# A nanobody at the helical surface of a Sel1 repeat protein

One arginine stood out on the target, a Sel1 repeat-containing protein from Bradyrhizobium. It projected from a helix into a cluster of polar, acidic and aromatic side chains on the starting nanobody. All structures and binding effects described here were predicted by computer rather than measured in a laboratory.

Target: MPLCSGIPLAERGNAAAQSYLGFLFETGRGVPQDIVEASKWLNLSTAAAPPPVREARVRIRDAVTTKMTRGEIAQARLRALEWAPSREH

Starting nanobody: QVQLVESGGGLVQPGGSLRLSCAASGFTFSSFQMTWVRQAPGKGPEWIADIEGDRAYFRDDSTKGRFTISRDNAKNTLYLQMTSLKPEDTALYYCTAEEPGPGYSLSDKFYRGPGTQVTVSS

Predicted structure:
Amino acid sequence: MPLCSGIPLAERGNAAAQSYLGFLFETGRGVPQDIVEASKWLNLSTAAAPPPVREARVRIRDAVTTKMTRGEIAQARLRALEWAPSREH
Amino acid sequence: QVQLVESGGGLVQPGGSLRLSCAASGFTFSSFQMTWVRQAPGKGPEWIADIEGDRAYFRDDSTKGRFTISRDNAKNTLYLQMTSLKPEDTALYYCTAEEPGPGYSLSDKFYRGPGTQVTVSS
């Protein structure tokens, strides 16, 4: 998924795009690395995922969680809870 | 069904103290991780502390040593004791509850209350 098209899709609530954006923030590819923001997007992707793929998204999120402090995990969840999809313009 | 109701907020002078309560119902209180969060106007949510079983965890910054989290499983109530309050502590304070186990959705395993306002002002 190209970086340019992935970000707008993620902001509109697309679960696959959100998972990809999480990967970009985890690795620092095209954006400065930010594990909290990565985990935020992975939490959102898990919540938006249809049932057949949810378990795979949970495993990806949980793998990232193993690299995080308790405070970072809590902040990522809170950011995800506050997030809302962008409106169409 | 699941309900979290905060109380104990109000207006207090700098240096003062408040004890916040979060009354819980609709779930097995003792098995959930309970958390205090605050949100000041124009800012994102800020994790303060949580408690899992009998073990408390706190953010490692300006609230350290001033705030204490506790729970009373017999009363299904979570507490936040705040001392030496500063104007920077002004925010909406709310509790959250998280069920143990794998979460597929934020709403499946995670609940939040409406909050209680804390205002620290001369």

That residue was target Arg70 (numbering runs sequentially along each chain, without an antibody scheme). The binder's CDR1 and CDR2 loops met it, the framework lay against the target between Gly71 and Glu82, and CDR3 reached across to target Val58 and Arg61. Each mutant carried substitutions in the binder and was compared with its parent, the best design up to that point.

## The Arg70 cluster and the CDR3 tip

The first mutant combined Asp50Trp with Tyr104Asp. Asp50 had formed a salt bridge with target Arg70, and Tyr104 had rested against target Arg54 and Val58. The mutant was predicted to bind worse and had no reliable pose. Losing either the charge pair or the aromatic packing could have been responsible.

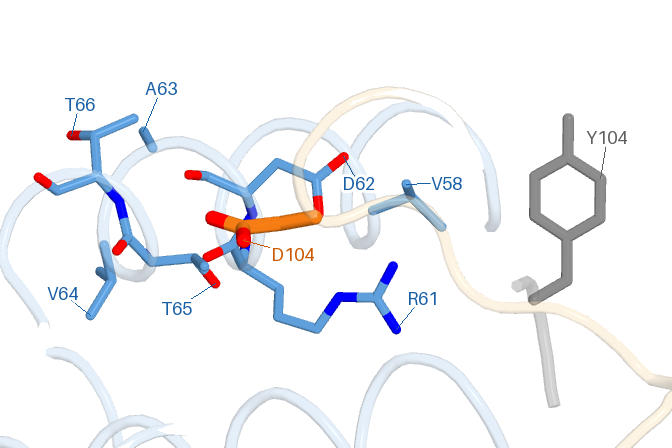
Tyr104Asp on the parent's pose, with the old side chain gray, the new one orange, and target residues including Val58 and Arg61 blue. Throughout, dashed lines are the polar contacts of just the one model drawn; the text goes by what most predictions agree on, which may be fewer bonds.

Asp50Trp was next joined by Gln33Tyr and Gly103Asn. Gln33 had hydrogen-bonded to target Arg70, and the Gly103 backbone to target Arg61. Predicted binding was worse, and the binder's placement was uncertain. Two large rings may have crowded the arginine.

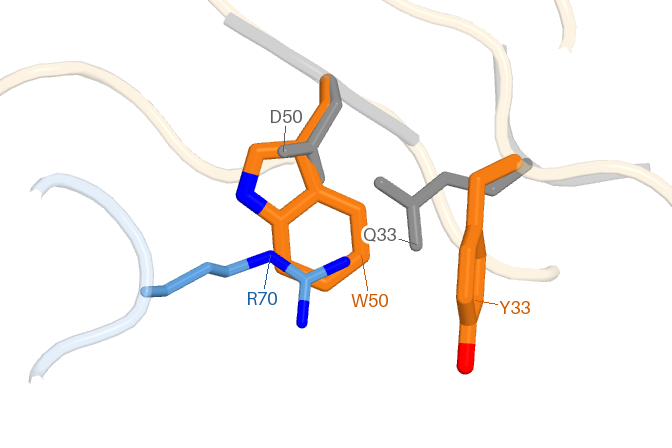
Asp50Trp and Gln33Tyr on the parent's pose, beside target Arg70.

Gly103Asn, Tyr104Asn and Asp108Tyr changed only CDR3, replacing the glycine at target Arg61, the ring at target Val58 and an aspartate with no lasting partner. This mutant was predicted to bind worse. Without a dependable pose, the lost ring was only one possible cause.

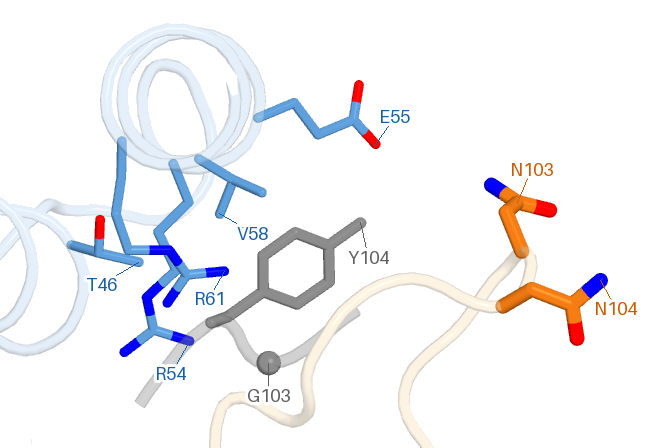
Tyr104Asn and Gly103Asn on the parent's pose, near target Arg54, Val58 and Arg61.

Tyr57Trp, Gly103Trp and Ser105Phe all added bulk. Tyr57 had leaned on target Arg70, Gly103 had bonded to target Arg61, and Ser105 had grazed target Ala47. The prediction was for worse binding. No convincing complex emerged, perhaps because the rings were hard to accommodate.

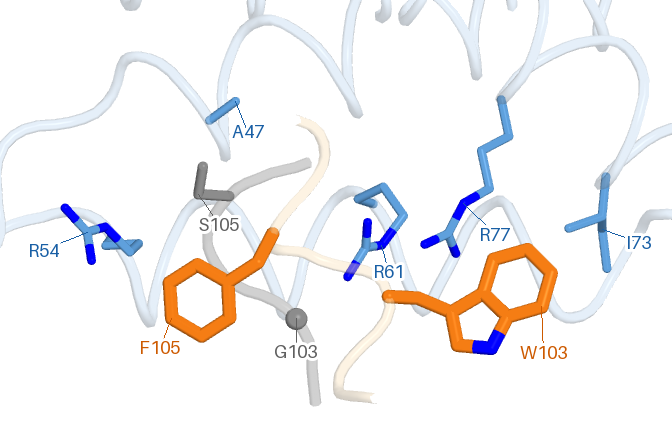
Gly103Trp and Ser105Phe among target residues including Ala47, Arg61 and Arg77.

Asp50Asn neutralized a partner of target Arg70, Tyr104Met removed the ring beside target Val58, and Leu106Ile reshaped a side chain nestled against target Ala47, Ala80 and Leu81. Together they were predicted to bind worse. The pose was unresolved, so the effects of charge and shape could not be separated.

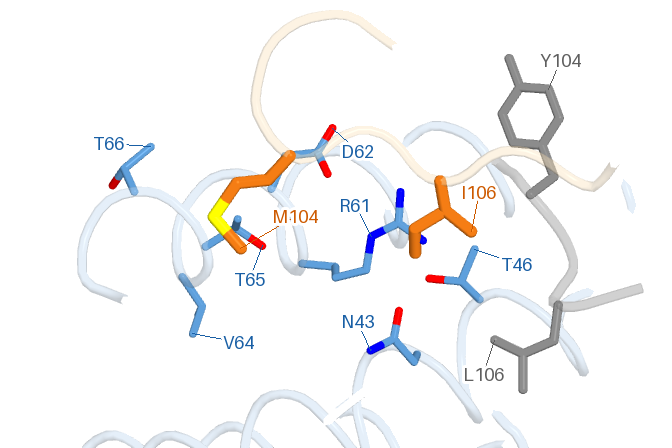
Leu106Ile and Tyr104Met on the parent's pose, with target Asn43, Thr46, Arg61 and Thr65.

Tyr57His put a smaller ring at target Arg70, while Leu106Asn made the residue against target Ala47, Ala80 and Leu81 polar. Binding was predicted to be worse, leaving the starting design as the parent. No trustworthy pose was found, though an amide would plausibly suit that nonpolar patch poorly.

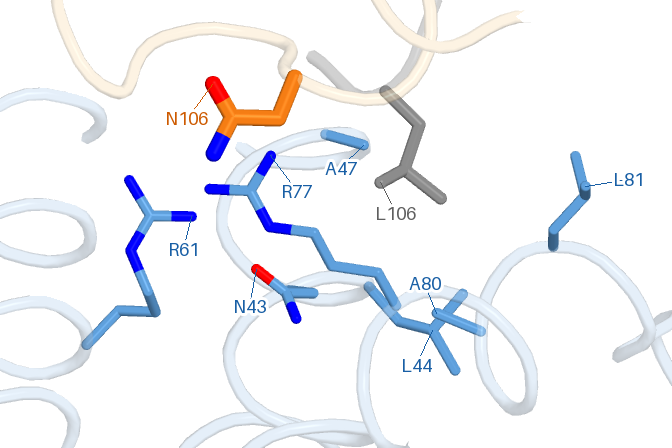
Leu106Asn with target residues including Ala47, Ala80 and Leu81.

## CDR1 and the base of CDR3

Gln33Asp placed a negative charge where glutamine had hydrogen-bonded to target Arg70, and Glu98Leu removed an acid that had paired with target Arg77. This mutant was predicted to bind far better and became the parent.

Asp33 formed a salt bridge with target Arg70, and Leu98 settled against target Arg70 and Ile73. Binder Asp50 and Glu52 lost their salt bridges to the arginine, while binder Thr35, Pro45 and Trp47 picked up packing along the target helix. An arginine offers both a charged tip and a hydrocarbon stem, so an acid and a leucine may have complemented it well. Neither substitution was tested alone, so the credit belonged to the pair.

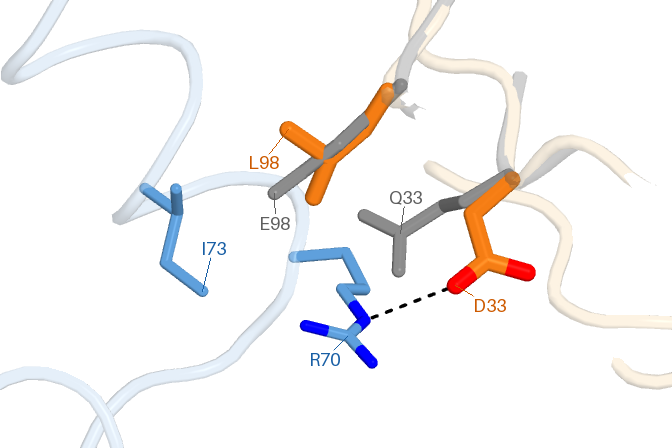
Glu98Leu and Gln33Asp at target Arg70 and Ile73, with the old binder overlaid on the new pose.

## CDR2 and the length of CDR3

Asp50Tyr, Gly103Ala and Leu106Phe came next. In the new parent, Asp50 hydrogen-bonded to the backbone of target Gly71, Gly103 still held target Arg61, and Leu106 lay among target Asn43, Ala47, Arg77, Ala80 and Leu81. Far worse binding was predicted. Tyr50 touched target Thr69 through Gly71 without the hydrogen bond, Ala103 lost contact, and Phe106 moved to target Thr65, Arg70 and Ile73. The missing bond and the displaced loop could both have contributed.

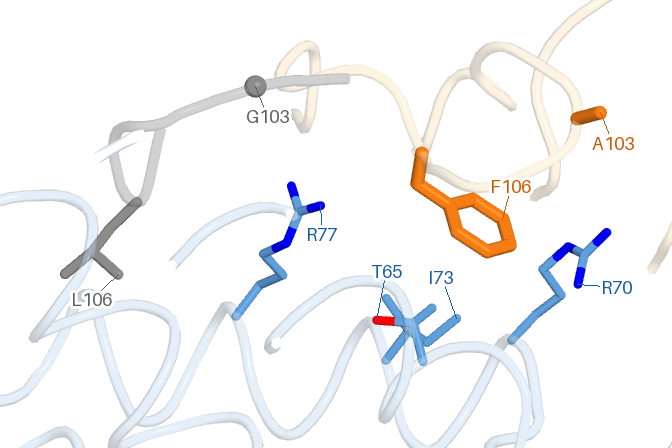
Leu106Phe and Gly103Ala with target Thr65, Arg70 and Ile73, the old binder overlaid on the new pose.

Phe58Tyr and Pro102Lys altered residues with no persistent target contact. The mutant was predicted to bind far worse. Neither new side chain engaged the target, but the backbone bond to target Arg61 passed from binder Gly103 to Tyr104. Removing the rigid proline may have changed the loop's shape.

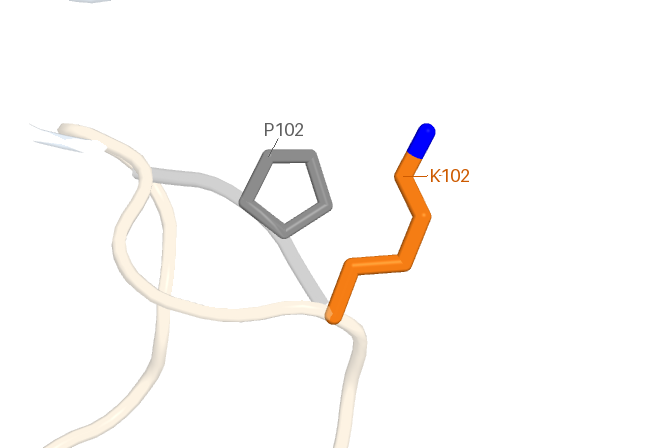
Pro102Lys, with no target residue close enough to draw.

Tyr57Arg, Pro100Leu and Lys109Arg also changed positions that lacked steady partners in the parent. The combination was predicted to bind better, and all three were carried forward. Arg57 lay against target Thr69, Leu100 brushed target Thr65, Arg70, Ile73 and Arg77, and Arg109 stayed free.

Binder Glu52 regained its salt bridge with target Arg70, and binder Asp50 added a hydrogen bond to that residue's backbone. Meanwhile Gly103 and Tyr104 gave up their earlier contacts with target Arg61, Arg54 and Val58. A closer fit around the central arginine may have outweighed those losses.

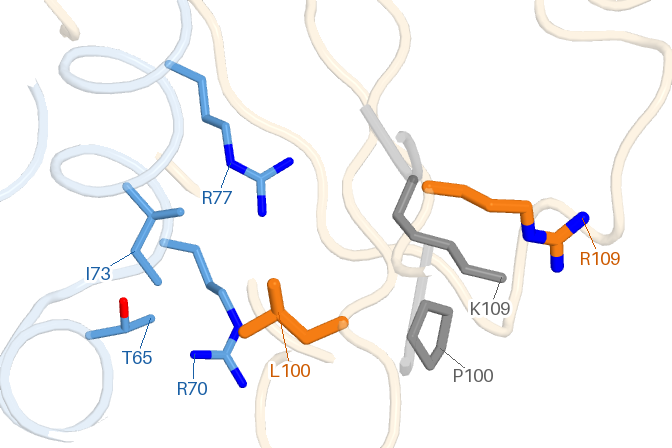
Pro100Leu and Lys109Arg with target Thr65, Arg70, Ile73 and Arg77.

## The margins of the interface

Phe58Tyr and Pro102Lys were tried on this parent together with Glu99Arg, all at positions without stable target contacts. Predicted binding was worse. The new residues found no partners, and binder Tyr104 slipped off target Thr65 and Thr66, suggesting an indirect effect on CDR3.

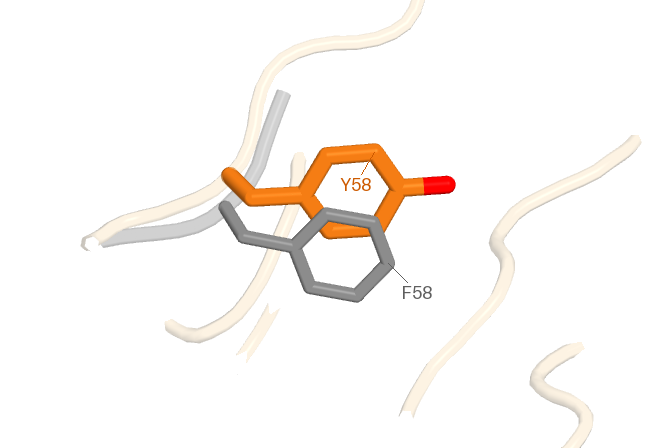
Phe58Tyr, with no target residue within drawing distance.

Another mutant paired Glu99Arg with Phe32Tyr, in CDR1, where the old ring likewise had no regular partner. It was predicted to bind worse. Both replacements stayed off the target, while binder Tyr104 lost its contact with target Thr65. The charge reversal might have disturbed the loop.

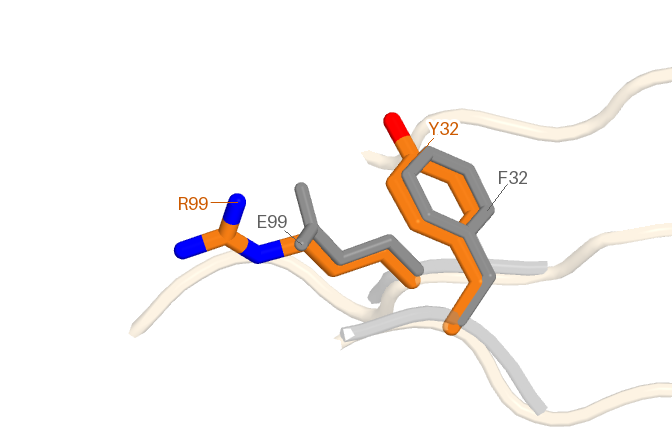
Phe32Tyr and Glu99Arg, with no target residue near enough to show.

Glu99Arg was then combined with Ser105Asp, at a serine that lightly touched target Arg61 and Asp62. This pair was predicted to bind far worse and could not be placed reliably. Repulsion between Asp105 and target Asp62 was one possible reason.

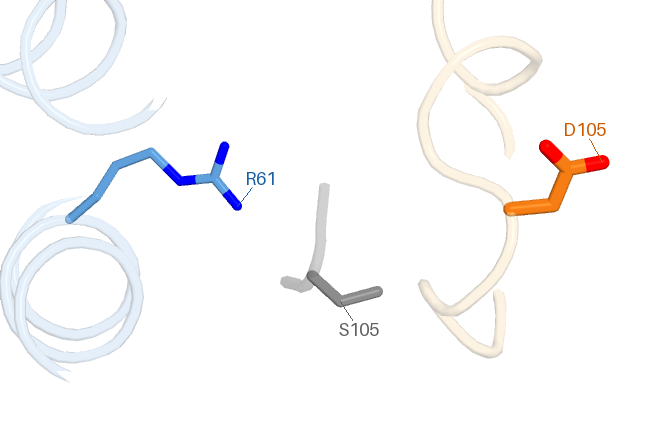
Ser105Asp on the parent's pose, near target Arg61.

Phe58Tyr and Glu99Arg, both outside the steady contacts, were also tested as a pair. The prediction was far worse binding, with no credible pose, and the contacts did not explain it. Every mutant carrying either substitution fell behind its parent, although neither was isolated.

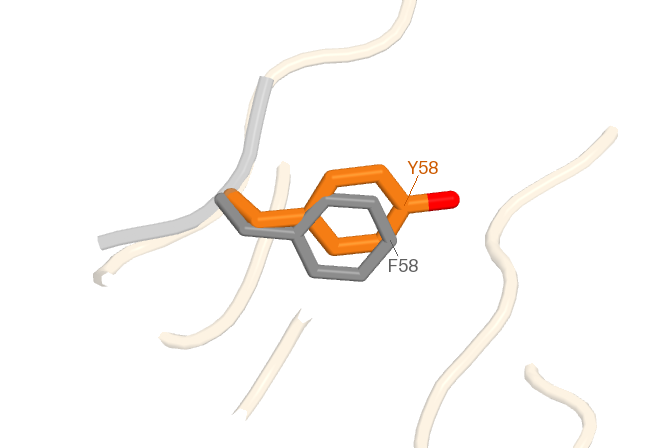
Phe58Tyr on the parent's pose, with no target residue close enough to appear.

## The target surface from Asp62 to Leu78

Asp50Tyr and Asp108Gln replaced two acids. Asp50 had hydrogen-bonded to the backbone of target Arg70 and Gly71, and Asp108 by now formed a salt bridge with target Arg77. The mutant was predicted to bind far worse. Tyr50 kept only packing contacts, and Gln108 scarcely reached target Arg77. New packing by binder Thr96 and Phe110 apparently could not make up for the lost polar bonds.

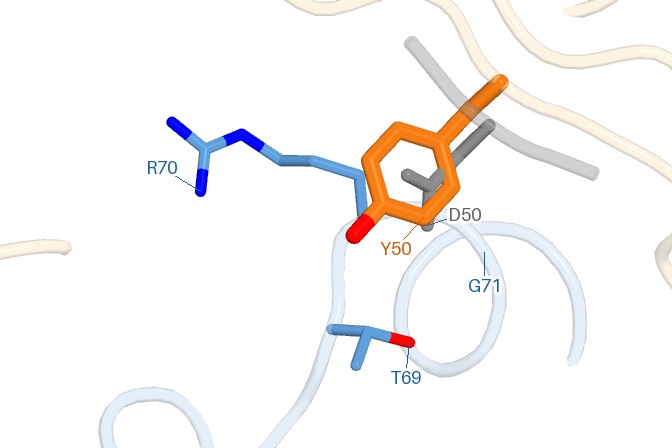
Asp50Tyr beside target Thr69, Arg70 and Gly71.

Arg57Tyr restored the original residue where arginine touched target Thr69, and Tyr104Phe removed the hydroxyl from a ring lying on target Asp62, Thr65 and Thr66. Worse binding was predicted. Tyr57 made no lasting contact, Phe104 exchanged target Asp62 for Arg70, and binder Asp50 lost its bond to the Arg70 backbone. Either substitution could have loosened the fit there.

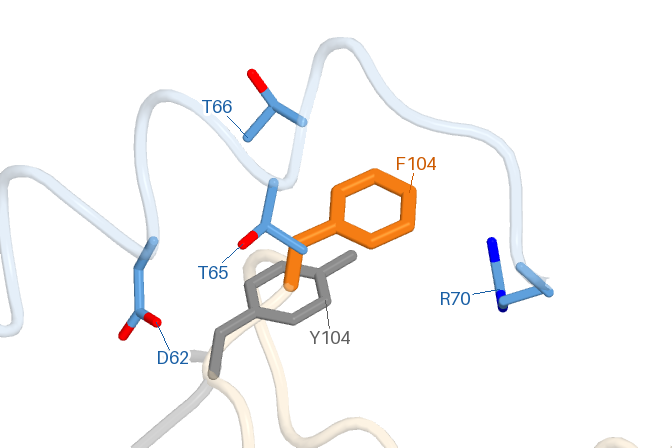
Tyr104Phe with target Asp62, Thr65, Thr66 and Arg70, the old binder overlaid on the new pose.

Glu52Ala, Leu100Gln and Phe110Lys changed, respectively, a salt-bridge partner of target Arg70, a leucine skimming target Ile73 and its neighbors, and a ring covering target Ala74, Arg77 and Leu78. This mutant was predicted to bind far worse, and its pose was uncertain. Besides deleting a charge pair and nonpolar surface, it may have brought a lysine unfavorably close to target Arg77.

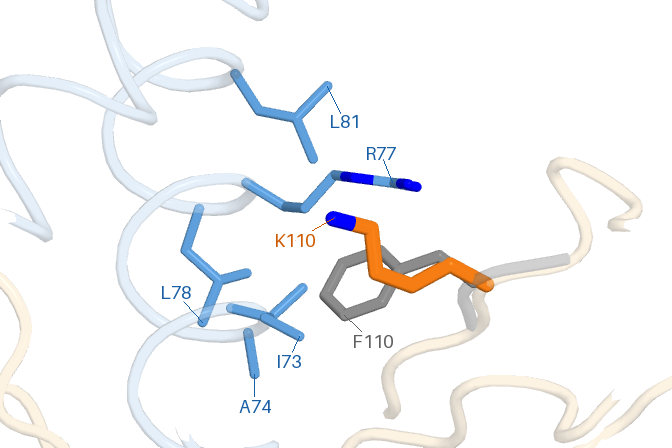
Phe110Lys on the parent's pose, near target Ala74, Arg77 and Leu78.

## The whole interface

The best design carried Gln33Asp, Tyr57Arg, Glu98Leu, Pro100Leu and Lys109Arg. It was predicted to bind far better than the starting nanobody, with moderate confidence in the modelled interface.

Final nanobody: QVQLVESGGGLVQPGGSLRLSCAASGFTFSSFDMTWVRQAPGKGPEWIADIEGDRARFRDDSTKGRFTISRDNAKNTLYLQMTSLKPEDTALYYCTALELGPGYSLSDRFYRGPGTQVTVSS

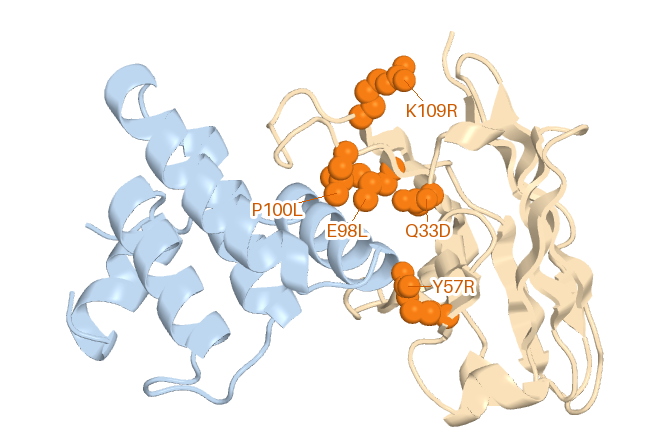
The final complex, with the target pale blue, the binder pale orange, and side chains that differ from the start as orange spheres.

The predictions favored acids around target Arg70: binder Asp33 and Glu52 for its charge, and Asp50 for the backbone there and at target Gly71. Nearby, they favored leucines at binder positions 98 and 100, toward target Ile73, and Arg57 against target Thr69. Because substitutions always came in groups, these preferences were inferred from combinations.

Farther along the helix, the preferred design paired Asp108 with target Arg77 and covered target Leu78 with Val37, Pro45, Tyr94 and Phe110. Binder Trp47 and Gln39, never varied, supplied hydrogen bonds to target Gln75 and Glu82. The Tyr104 ring lay across target Asp62, Thr65 and Thr66.

The predictions disfavored combinations that put a large ring at binder position 50, replaced Gly103, Tyr104 or Leu106, or removed the acid at 52 or 108. They also went against those containing Phe58Tyr, Glu99Arg or Pro102Lys, so a position's lack of target contact did not make it safe to change.